The binder covered a surface formed by strands near the target's N-terminus, a neighbouring helix and the loop that follows that helix. The target was the putative acyl-coenzyme A thioesterase 13-like protein of Stichopus japonicus, or possibly one domain of it, and the binder was a helical miniprotein of 94 residues.

Target sequence: MLKLISVHPSKACYEFEIRQEFLTPYSQVQSGLLITVIDAVTFGAASTLFGAEVHGVSLEMSVKRLKDLPVGQKIYITAQATRASPKFFDCSAEFKDEDGILLARGDQMVYLLPPISSQTTKGTSGSILPSKL

Starting binder sequence: QQLSEEEARLIYYNYMNMLVVNVPSASREEIRELKRGGLPSALAVARFVHVYQNSDDREEKRRSLRRTLRQMRRDGVSDRVIRIFRRLMEELIQ

In silico complex, binder last:
């Protein structure tokens, strides 16, 4: 379960708690859950970088598991995004325990795609979307 | 507790992205519909998110949801988007 703590320029902070049902039979966090969380929070950080919804294709993703992710305890996620070029951005998510010990890390490089239909949203006037990026 | 319109939009996008984790029944298509169609109500939704995440009182969360749904209607959000938002938030509150 994710909880949004704060948004900042190019950065977003989350709390995460793993429930028992997300473990493998060997008491390990399912890889699909970890990848899903990394993808969600890194695109969240990207939206703070661009000031808008980000649409893109992951070109690369890496996941490093450094320590076991604790069940039933708070995990703190710091997600960051950095513009690499007009068409690419890099982003990362660091998973830390309450003591600040790094448990896991995910990284992505993303190719920006044009907005699909952001200009059809009613009530939005003068909004600038990353179509120029 | 003063949110700028820009901060509310960022909270909105981040929270909608989180739904793929927090509400397993939500489809990616539904989440995309919310991100686009619910944007006029980003401020109201950001205020709901604050209540939801910081309250232990289920009835307080439901009252906040009802206020948010009314504001979404006033903001011109379509009935379909409102129904999706209501369904997903009710699953979270439960």
């Amino acid at each position: 379960m994710l909880k949004l703590i704060s948004v900042h320029p190019s950065k977003a902070c989350y709390e995460f708690e793993i429930r028992q049902e997300f473990l493998t039979p060997y008491s390990q966090v399912q890889s699909g859950l970890l990848i899903t969380v990394i993808d969600a929070v890194t695109f969240g950080a990207a939206s703070t970088l661009f000031g808008a919804e980000v649409h893109g294709v992951s070109l690369e993703m890496s996941v490093k598991r450094l320590k076991d992710l604790p069940v039933g305890q708070k995990i703190y996620i710091t997600a960051q995004a950095t513009r690499a070029s007009p068409k690419f951005f890099d982003c990362s998510a660091e998973f830390k325990d309450e003591d600040g010990i790094l448990l896991a890390r995910g990284d992505q490089m993303v190719y920006l795609l044009p907005p699909i239909s952001s200009q059809t949203t009613k009530g939005t006037s003068g909004s600038i979307l990353p179509s120029k990026l | 507790q003063q949110l700028s319109e820009e901060e509310a939009r960022l909270i909105y996008y981040n929270y909608m992205n989180m739904l793929v984790v927090n509400v397993p029944s939500a489809s990616r298509e539904e989440i995309r519909e919310l991100k686009r169609g619910g944007l006029p109500s980003a401020l109201a939704v950001a205020r709901f998110v604050h209540v939801y995440q910081n309250s232990d009182d289920r009835e307080e969360k439901r009252r906040s949801l009802r206020r948010t749904l009314r504001q979404m209607r006033r903001d011109g959000v379509s009935d379909r988007v409102i129904r999706i938002f209501r369904r997903l938030m009710e699953e979270l509150i439960q």

All structures and binding outcomes described here were computed, not measured.

The binder's first helix supplied most of the starting interface, reaching from target Met1 and Leu2 across to the loop at target Ala52 and Glu53. Its second helix also met that loop, and its third touched target Lys3 and Leu4. Each variant was made by mutating the working design, the best binder so far, and was compared with it. Below, target residues are labelled as such, and all others belong to the binder.

## Variant 1: Tyr13 to Phe, Leu39 to Arg

Tyr13, in the first helix, lay against target Ala52 and Glu53, while Leu39, in the second, had no lasting contact. After mutation to Phe and Arg, the binder was predicted to hold the target about as tightly as before, and the starting design was retained. Phe13 kept only target Ala52, and Arg39 formed a salt bridge with target Glu53 as Lys35 lost its own. One charge pair had apparently replaced another.

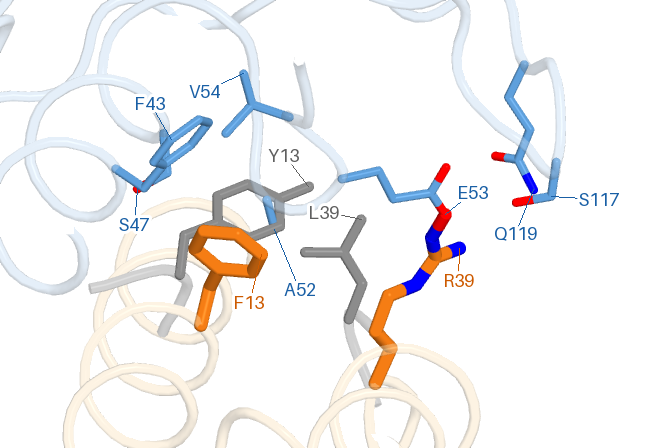
Tyr13 to Phe and Leu39 to Arg, with old side chains in gray, new ones in orange and target residues, including Ala52 and Glu53, in blue. Each close-up shows one of several predicted models, with close polar atoms joined by dashes; the text counts only contacts that most of the models share.

## Variant 2: Met18 to Gln

Met18, in the first helix, nestled among target strand residues Leu2, Lys3, Leu4 and Tyr14. With Gln in its place, the complex was expected to be far less stable, and the mutation was discarded. The binder could not be placed reliably, but a polar amide probably suited this largely hydrophobic patch poorly.

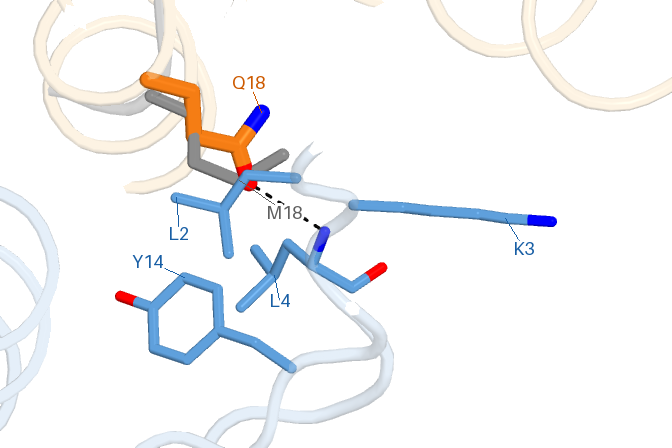
Met18 to Gln, with target Leu2, Lys3, Leu4 and Tyr14.

## Variant 3: Asn17 to Leu, Asn54 to Trp

Asn17, in the first helix, grazed target Ala40, Phe43 and Gly44, and Asn54, in the third, grazed target Lys3. Mutation to Leu and Trp was flagged for a predicted loss of affinity and was not kept. Leu17 rested on target Phe43, while Trp54 reached target Leu133 and hydrogen-bonded to its backbone. The binder shifted and Leu10 left target Val7, so the new contacts may have come at the expense of the original fit.

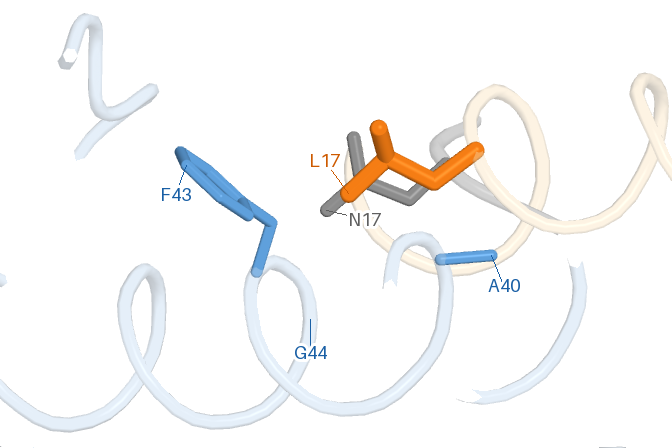
Asn17 to Leu, with target Ala40, Phe43 and Gly44.

## Variant 4: Arg36 to Met, Gln53 to Asp

Arg36, in the second helix, hydrogen-bonded to target Ser117. Gln53, in the third, lay against target Lys3 and Leu4 and hydrogen-bonded to the latter's backbone. With Met and Asp substituted, the modelled binder held on far more loosely, and the pair was rejected. Met36 traded its hydrogen bond for packing against target Ile116. Asp53 kept target Lys3 but lost target Leu4, and Leu10 exchanged target Val7 for target Ser47. Either mutation could have contributed to the loss.

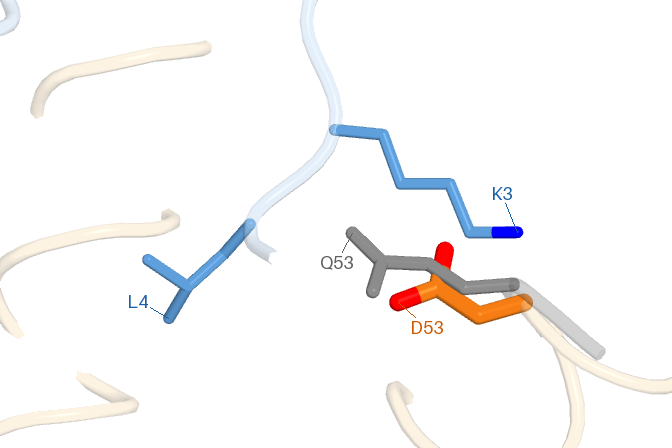
Gln53 to Asp, with target Lys3 and Leu4.

## Variant 5: Pro40 to Ile

Pro40 sat in a binder loop without a persistent target partner. Given Ile there, the complex was predicted to be about as stable as before, so Pro stayed. Ile40 found no partner either. Leu10 lost target Val7 and Val20 lost target Thr36, evidently at little cost.

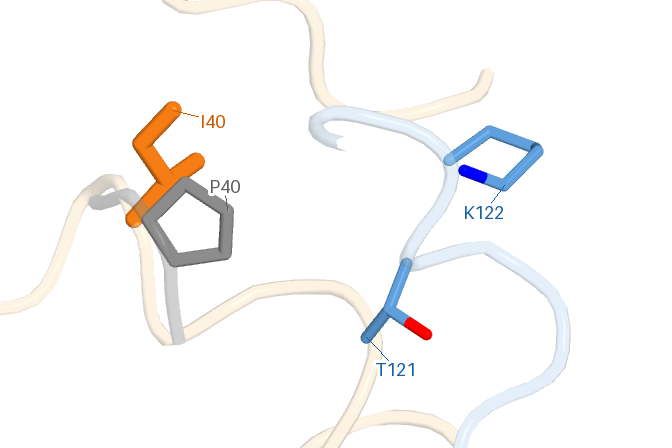
Pro40 to Ile, with target Thr121 and Lys122.

## Variant 6: Arg28 to Phe

Arg28, in the second helix, only brushed target Asp39. Its mutation to Phe was predicted to do little for affinity and was not adopted. The ring made no lasting contact, suggesting that little had been given up and nothing gained.

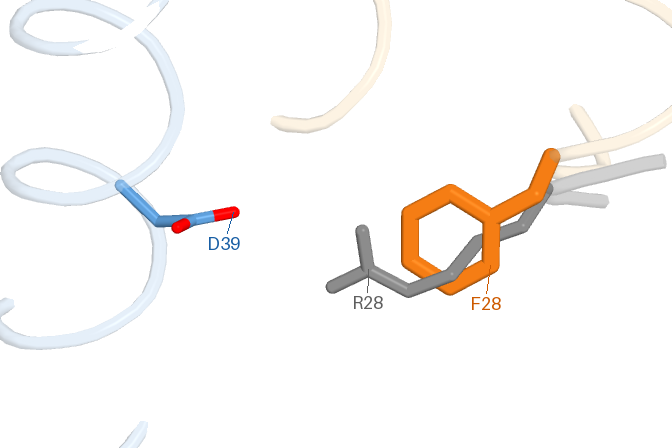
Arg28 to Phe, with target Asp39.

## Variant 7: Asn17 to Trp, Met18 to Ile

Asn17 skimmed the target helix, while Met18 sat in the hydrophobic patch on the strands. Carrying Trp and Ile instead, the binder was expected to grip about as tightly as the working design, which stayed unchanged. Trp17 covered target Ala40, Phe43 and Gly44, and Ile18 retained target Leu2, Leu4 and Tyr14. The Lys35 salt bridge and the Val20 contact disappeared. Ile plausibly preserved the hydrophobic character that Gln had lacked, although the two mutations might have offset each other.

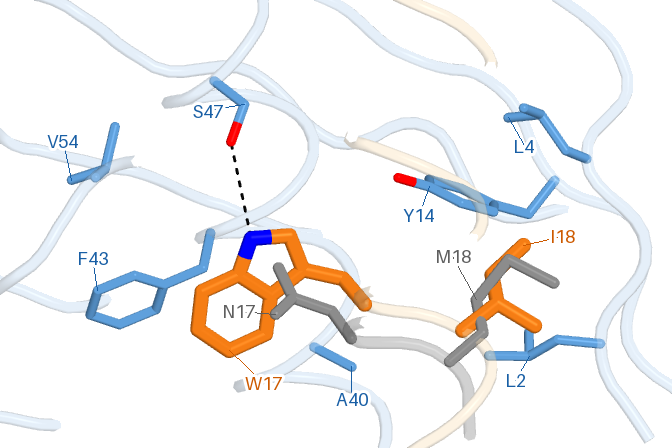
Asn17 to Trp and Met18 to Ile, with target residues including Leu2, Leu4, Tyr14, Ala40 and Phe43.

## Variant 8: Asn17 to Ala

Asn17, with its light touch on target Ala40, Phe43 and Gly44, was next shortened to Ala. The computed complex was far less stable, and Asn was retained. Ala17 met target Ala40, and the binder shifted. Tyr13 gained target Gly51, but Asn14 lost its hydrogen bond to the backbone of target Gly44, Val20 its contact and Lys35 its salt bridge. Position 17 seemed to influence how the helix was seated more than its sparse contacts implied.

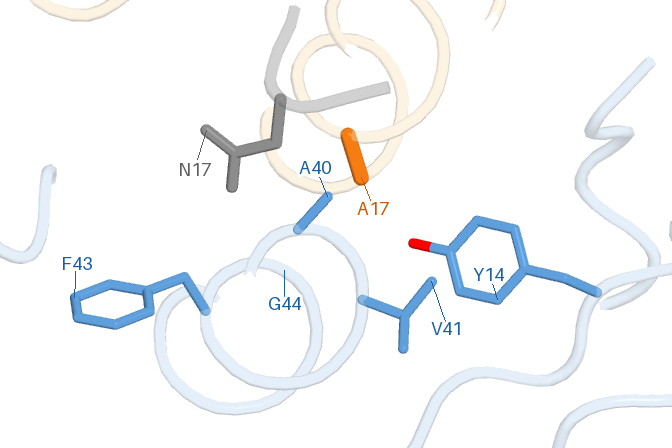
Asn17 to Ala, with target residues including Ala40, Phe43 and Gly44.

## Variant 9: Leu39 to Ala

Leu39, which had no regular partner on the target, was trimmed to Ala. The prediction indicated essentially unchanged affinity, and the working design stood. Ala39 was equally uninvolved, so the interface probably did not depend on bulk here.

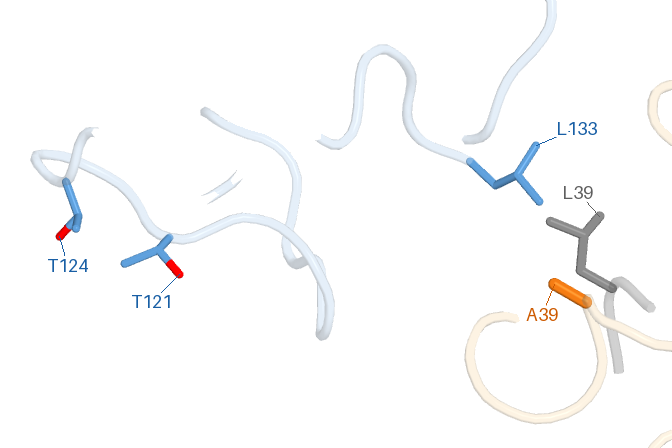
Leu39 to Ala, with target Thr121, Thr124 and Leu133.

## Variant 10: Asn14 to Ala, Ser27 to Thr

Asn14, in the first helix, touched target Leu4, Val7 and Gly44 and hydrogen-bonded to target Tyr14, Ser47 and the Gly44 backbone. Ser27 lay in a loop, out of regular contact. After mutation to Ala and Thr, the binder was predicted to hold the target more tightly, and this variant became the working design.

Ala14 touched target Leu4 and hydrogen-bonded through its backbone to target Tyr14, while Thr27 remained unengaged. Leu10 gained target His8 and Pro9, and Tyr13 gained target Gly51, although packing against target Thr36 and Glu53 diminished. A smaller residue at position 14 may have let the helix settle better, outweighing the lost hydrogen bonds, but neither mutation was tested alone.

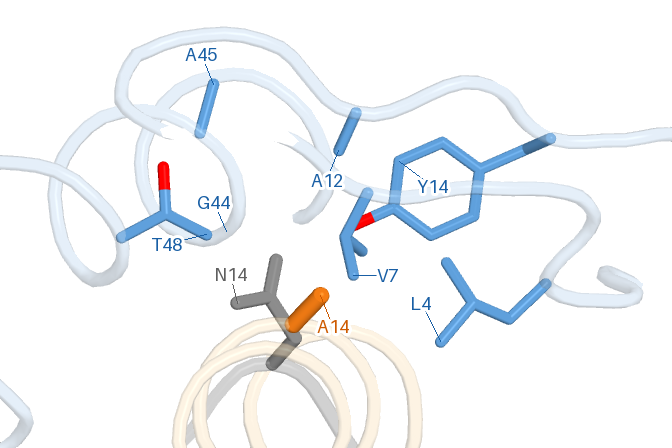
Asn14 to Ala, with target residues including Leu4, Val7, Tyr14 and Gly44.

## Variant 11: Gln53 to Asp

Gln53, still engaged with target Lys3 and Leu4, was now changed to Asp on its own. The complex was expected to be far less stable, and the mutation was dropped. Asp53 touched only target Lys3 and made no hydrogen bonds to the strand. Tyr15 also lost target Leu4, and Leu10 lost target His8 and Pro9. Asp is shorter than Gln and lacks its amide donor, which probably left it unable to bond to the backbone of target Leu4.

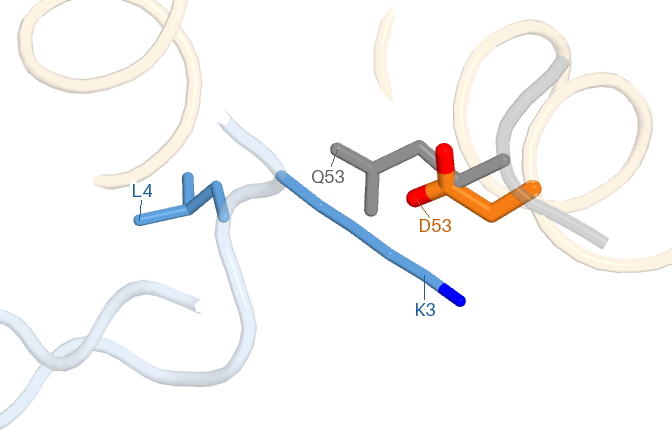
Gln53 to Asp, beside target Lys3 and Leu4.

## Variant 12: Ala14 to Val, Tyr15 to Leu

Ala14 and its neighbour Tyr15 both rested against target Leu4. Mutation to Val and Leu signalled a loss of predicted affinity and was set aside. Both new residues kept that contact. Val14 also pressed on target Tyr14 and Gly44 but lost the backbone hydrogen bond, and Leu10 left target Val7, His8 and Pro9. The branched Val may have crowded the site, though Leu15 could have shared responsibility.

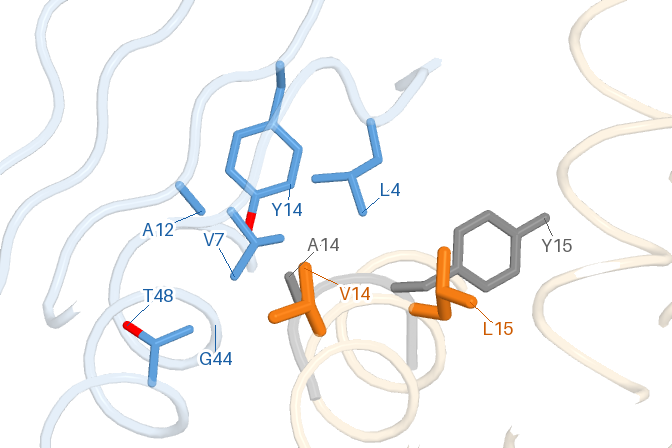
Ala14 to Val and Tyr15 to Leu, with target residues including Leu4, Val7, Tyr14 and Gly44.

## Variant 13: Lys35 to Leu

Lys35, in the second helix, now lay against target Ala52 and hydrogen-bonded to its backbone. With Leu there, the modelled binder held on more tightly, and the mutation joined the working design. Leu35 scarcely reached target Ala52, so the contacts did not explain the gain.

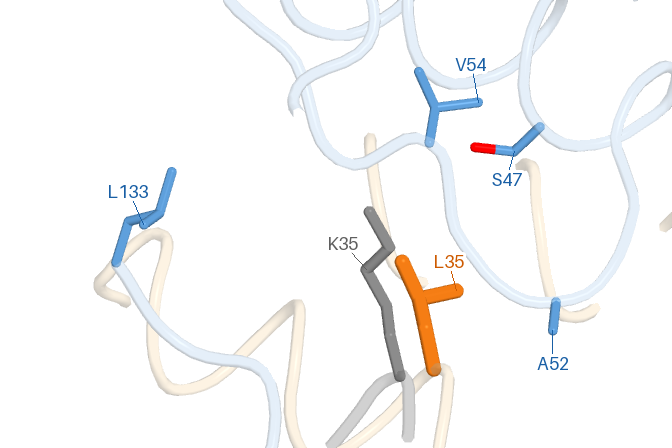
Lys35 to Leu, with target Ser47, Ala52, Val54 and Leu133.

## Variant 14: Leu10 to Lys, Tyr15 to His

In the first helix, Leu10 fitted among target Val7, His8, Pro9 and Thr48, and Tyr15 touched target Leu4. Once they became Lys and His, the complex was predicted to be far less stable, and neither was kept. Lys10 retained only target Val7 and Thr48, and His15 fell out of contact. The binder shifted, and Arg36 lost the salt bridge it had by then formed with target Glu53. A charge in a mostly nonpolar site, reduced cover of target Leu4, or both could have been responsible.

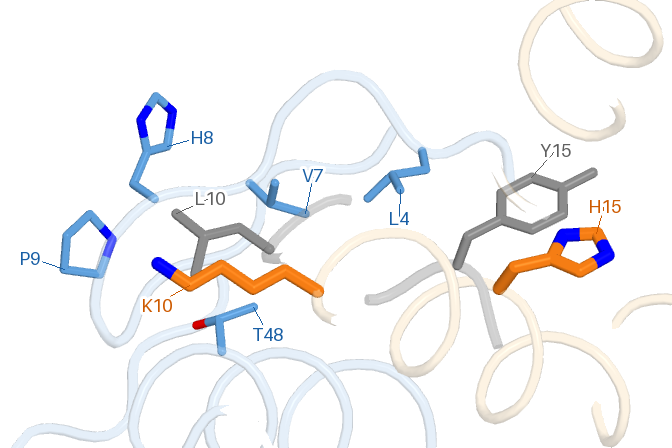
Leu10 to Lys and Tyr15 to His, with target Leu4, Val7, His8, Pro9 and Thr48.

## Variant 15: Tyr15 to Glu, Gln53 to Leu

Tyr15 and Gln53 both touched target Leu4, with Gln53 also bonding to its backbone. Mutation to Glu and Leu was flagged for a large predicted loss of affinity and was rejected. Glu15 still reached target Leu4, but Leu53 kept only target Lys3, and the Arg36 salt bridge disappeared. As with Asp53, the missing hydrogen bond was a likely cause, although the charge on Glu15 may have added to the cost.

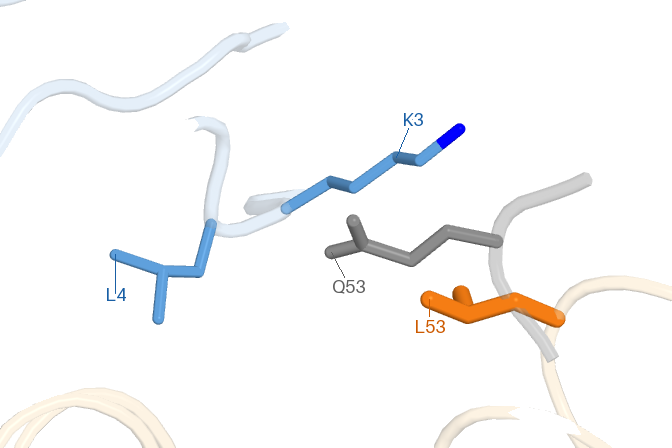
Gln53 to Leu, with target Lys3 and Leu4.

## Variant 16: Tyr13 to Leu

Tyr13 now lay across target Ser47, Thr48, Gly51 and Ala52, hydrogen-bonding to the backbone of the last. After mutation to Leu, the binder was expected to hold on about as tightly as before, and Tyr stayed. Leu13 covered the same residues without the hydrogen bond, suggesting that packing mattered more here than the hydroxyl, in keeping with the earlier Phe variant.

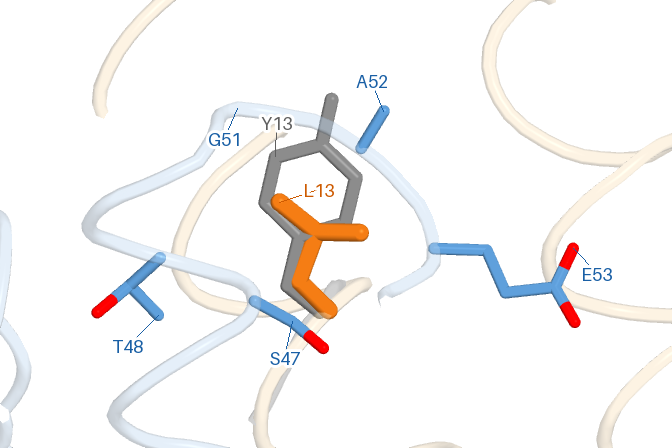
Tyr13 to Leu, with target Ser47, Thr48, Gly51, Ala52 and Glu53.

## Variant 17: Met18 to Gln, Asn22 to Leu

Met18 still occupied the hydrophobic patch. One turn along, Asn22 touched target Met1 and Leu2 and hydrogen-bonded to the latter's backbone. With Gln and Leu substituted, the computed complex was far less stable, and the pair was discarded. No dependable binding arrangement emerged. Gln18 alone had already had this effect, so the contribution of Leu22 could not be judged.

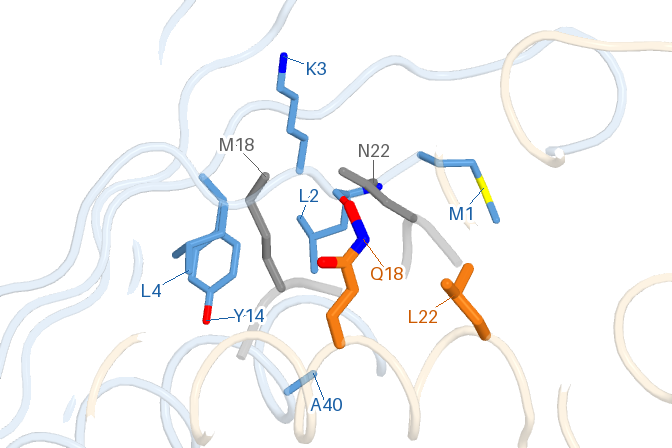
Met18 to Gln and Asn22 to Leu, with target residues including Met1, Leu2, Leu4 and Tyr14.

## The resulting design

The best design was variant 13, which carried Asn14 to Ala, Ser27 to Thr and Lys35 to Leu. It was predicted to bind far better than the starting design, and its interface was modelled with confidence.

Final binder sequence: QQLSEEEARLIYYAYMNMLVVNVPSATREEIRELLRGGLPSALAVARFVHVYQNSDDREEKRRSLRRTLRQMRRDGVSDRVIRIFRRLMEELIQ

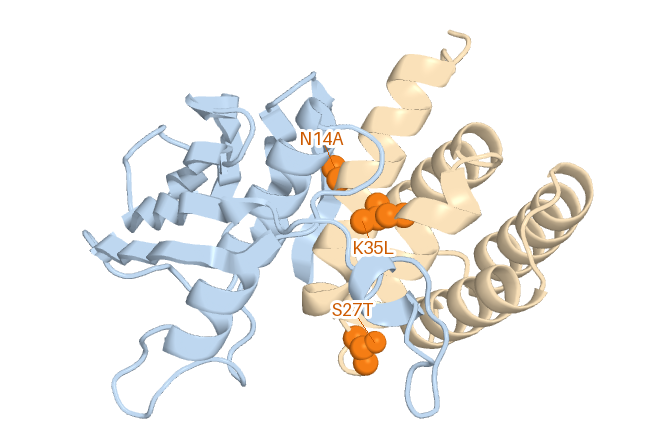
The whole final complex, with the target in pale blue, the binder in pale orange and the side chains that differ from the start as orange spheres.

The predictions favored a first helix presenting a largely hydrophobic face, built from Leu10, Ile11, Tyr15, Met18 and Val21, to the region around target Leu2, Leu4, Val7 and Tyr14. Position 18 called for a nonpolar side chain, either Met or, alongside Trp17, Ile. Position 13 accepted Tyr or Leu, and position 14 appeared to suit a small residue, though that evidence came from paired mutations. Leu was preferred to Lys at position 35.

Polar contacts completed the favored interface. Gln53 and Asn22 used their amides to bond to the target's strand backbone, with stronger evidence for the importance of Gln53. Asn17 lay against target Phe43 and Gly44 and hydrogen-bonded to target Ser47. Arg32 and Arg36 paired with target Glu53, and Arg28 with target Asp39, although replacing Arg28 had earlier made little difference.

The clearest things to avoid were Gln at position 18, Ala at 17 and Asp at 53, each of which sharply lowered predicted binding on its own. Paired mutations also cautioned against Lys10 with His15, Glu15 with Leu53, Val14 with Leu15, and Leu17 with Trp54, while the mutations tried at positions 39 and 40 offered no predicted advantage.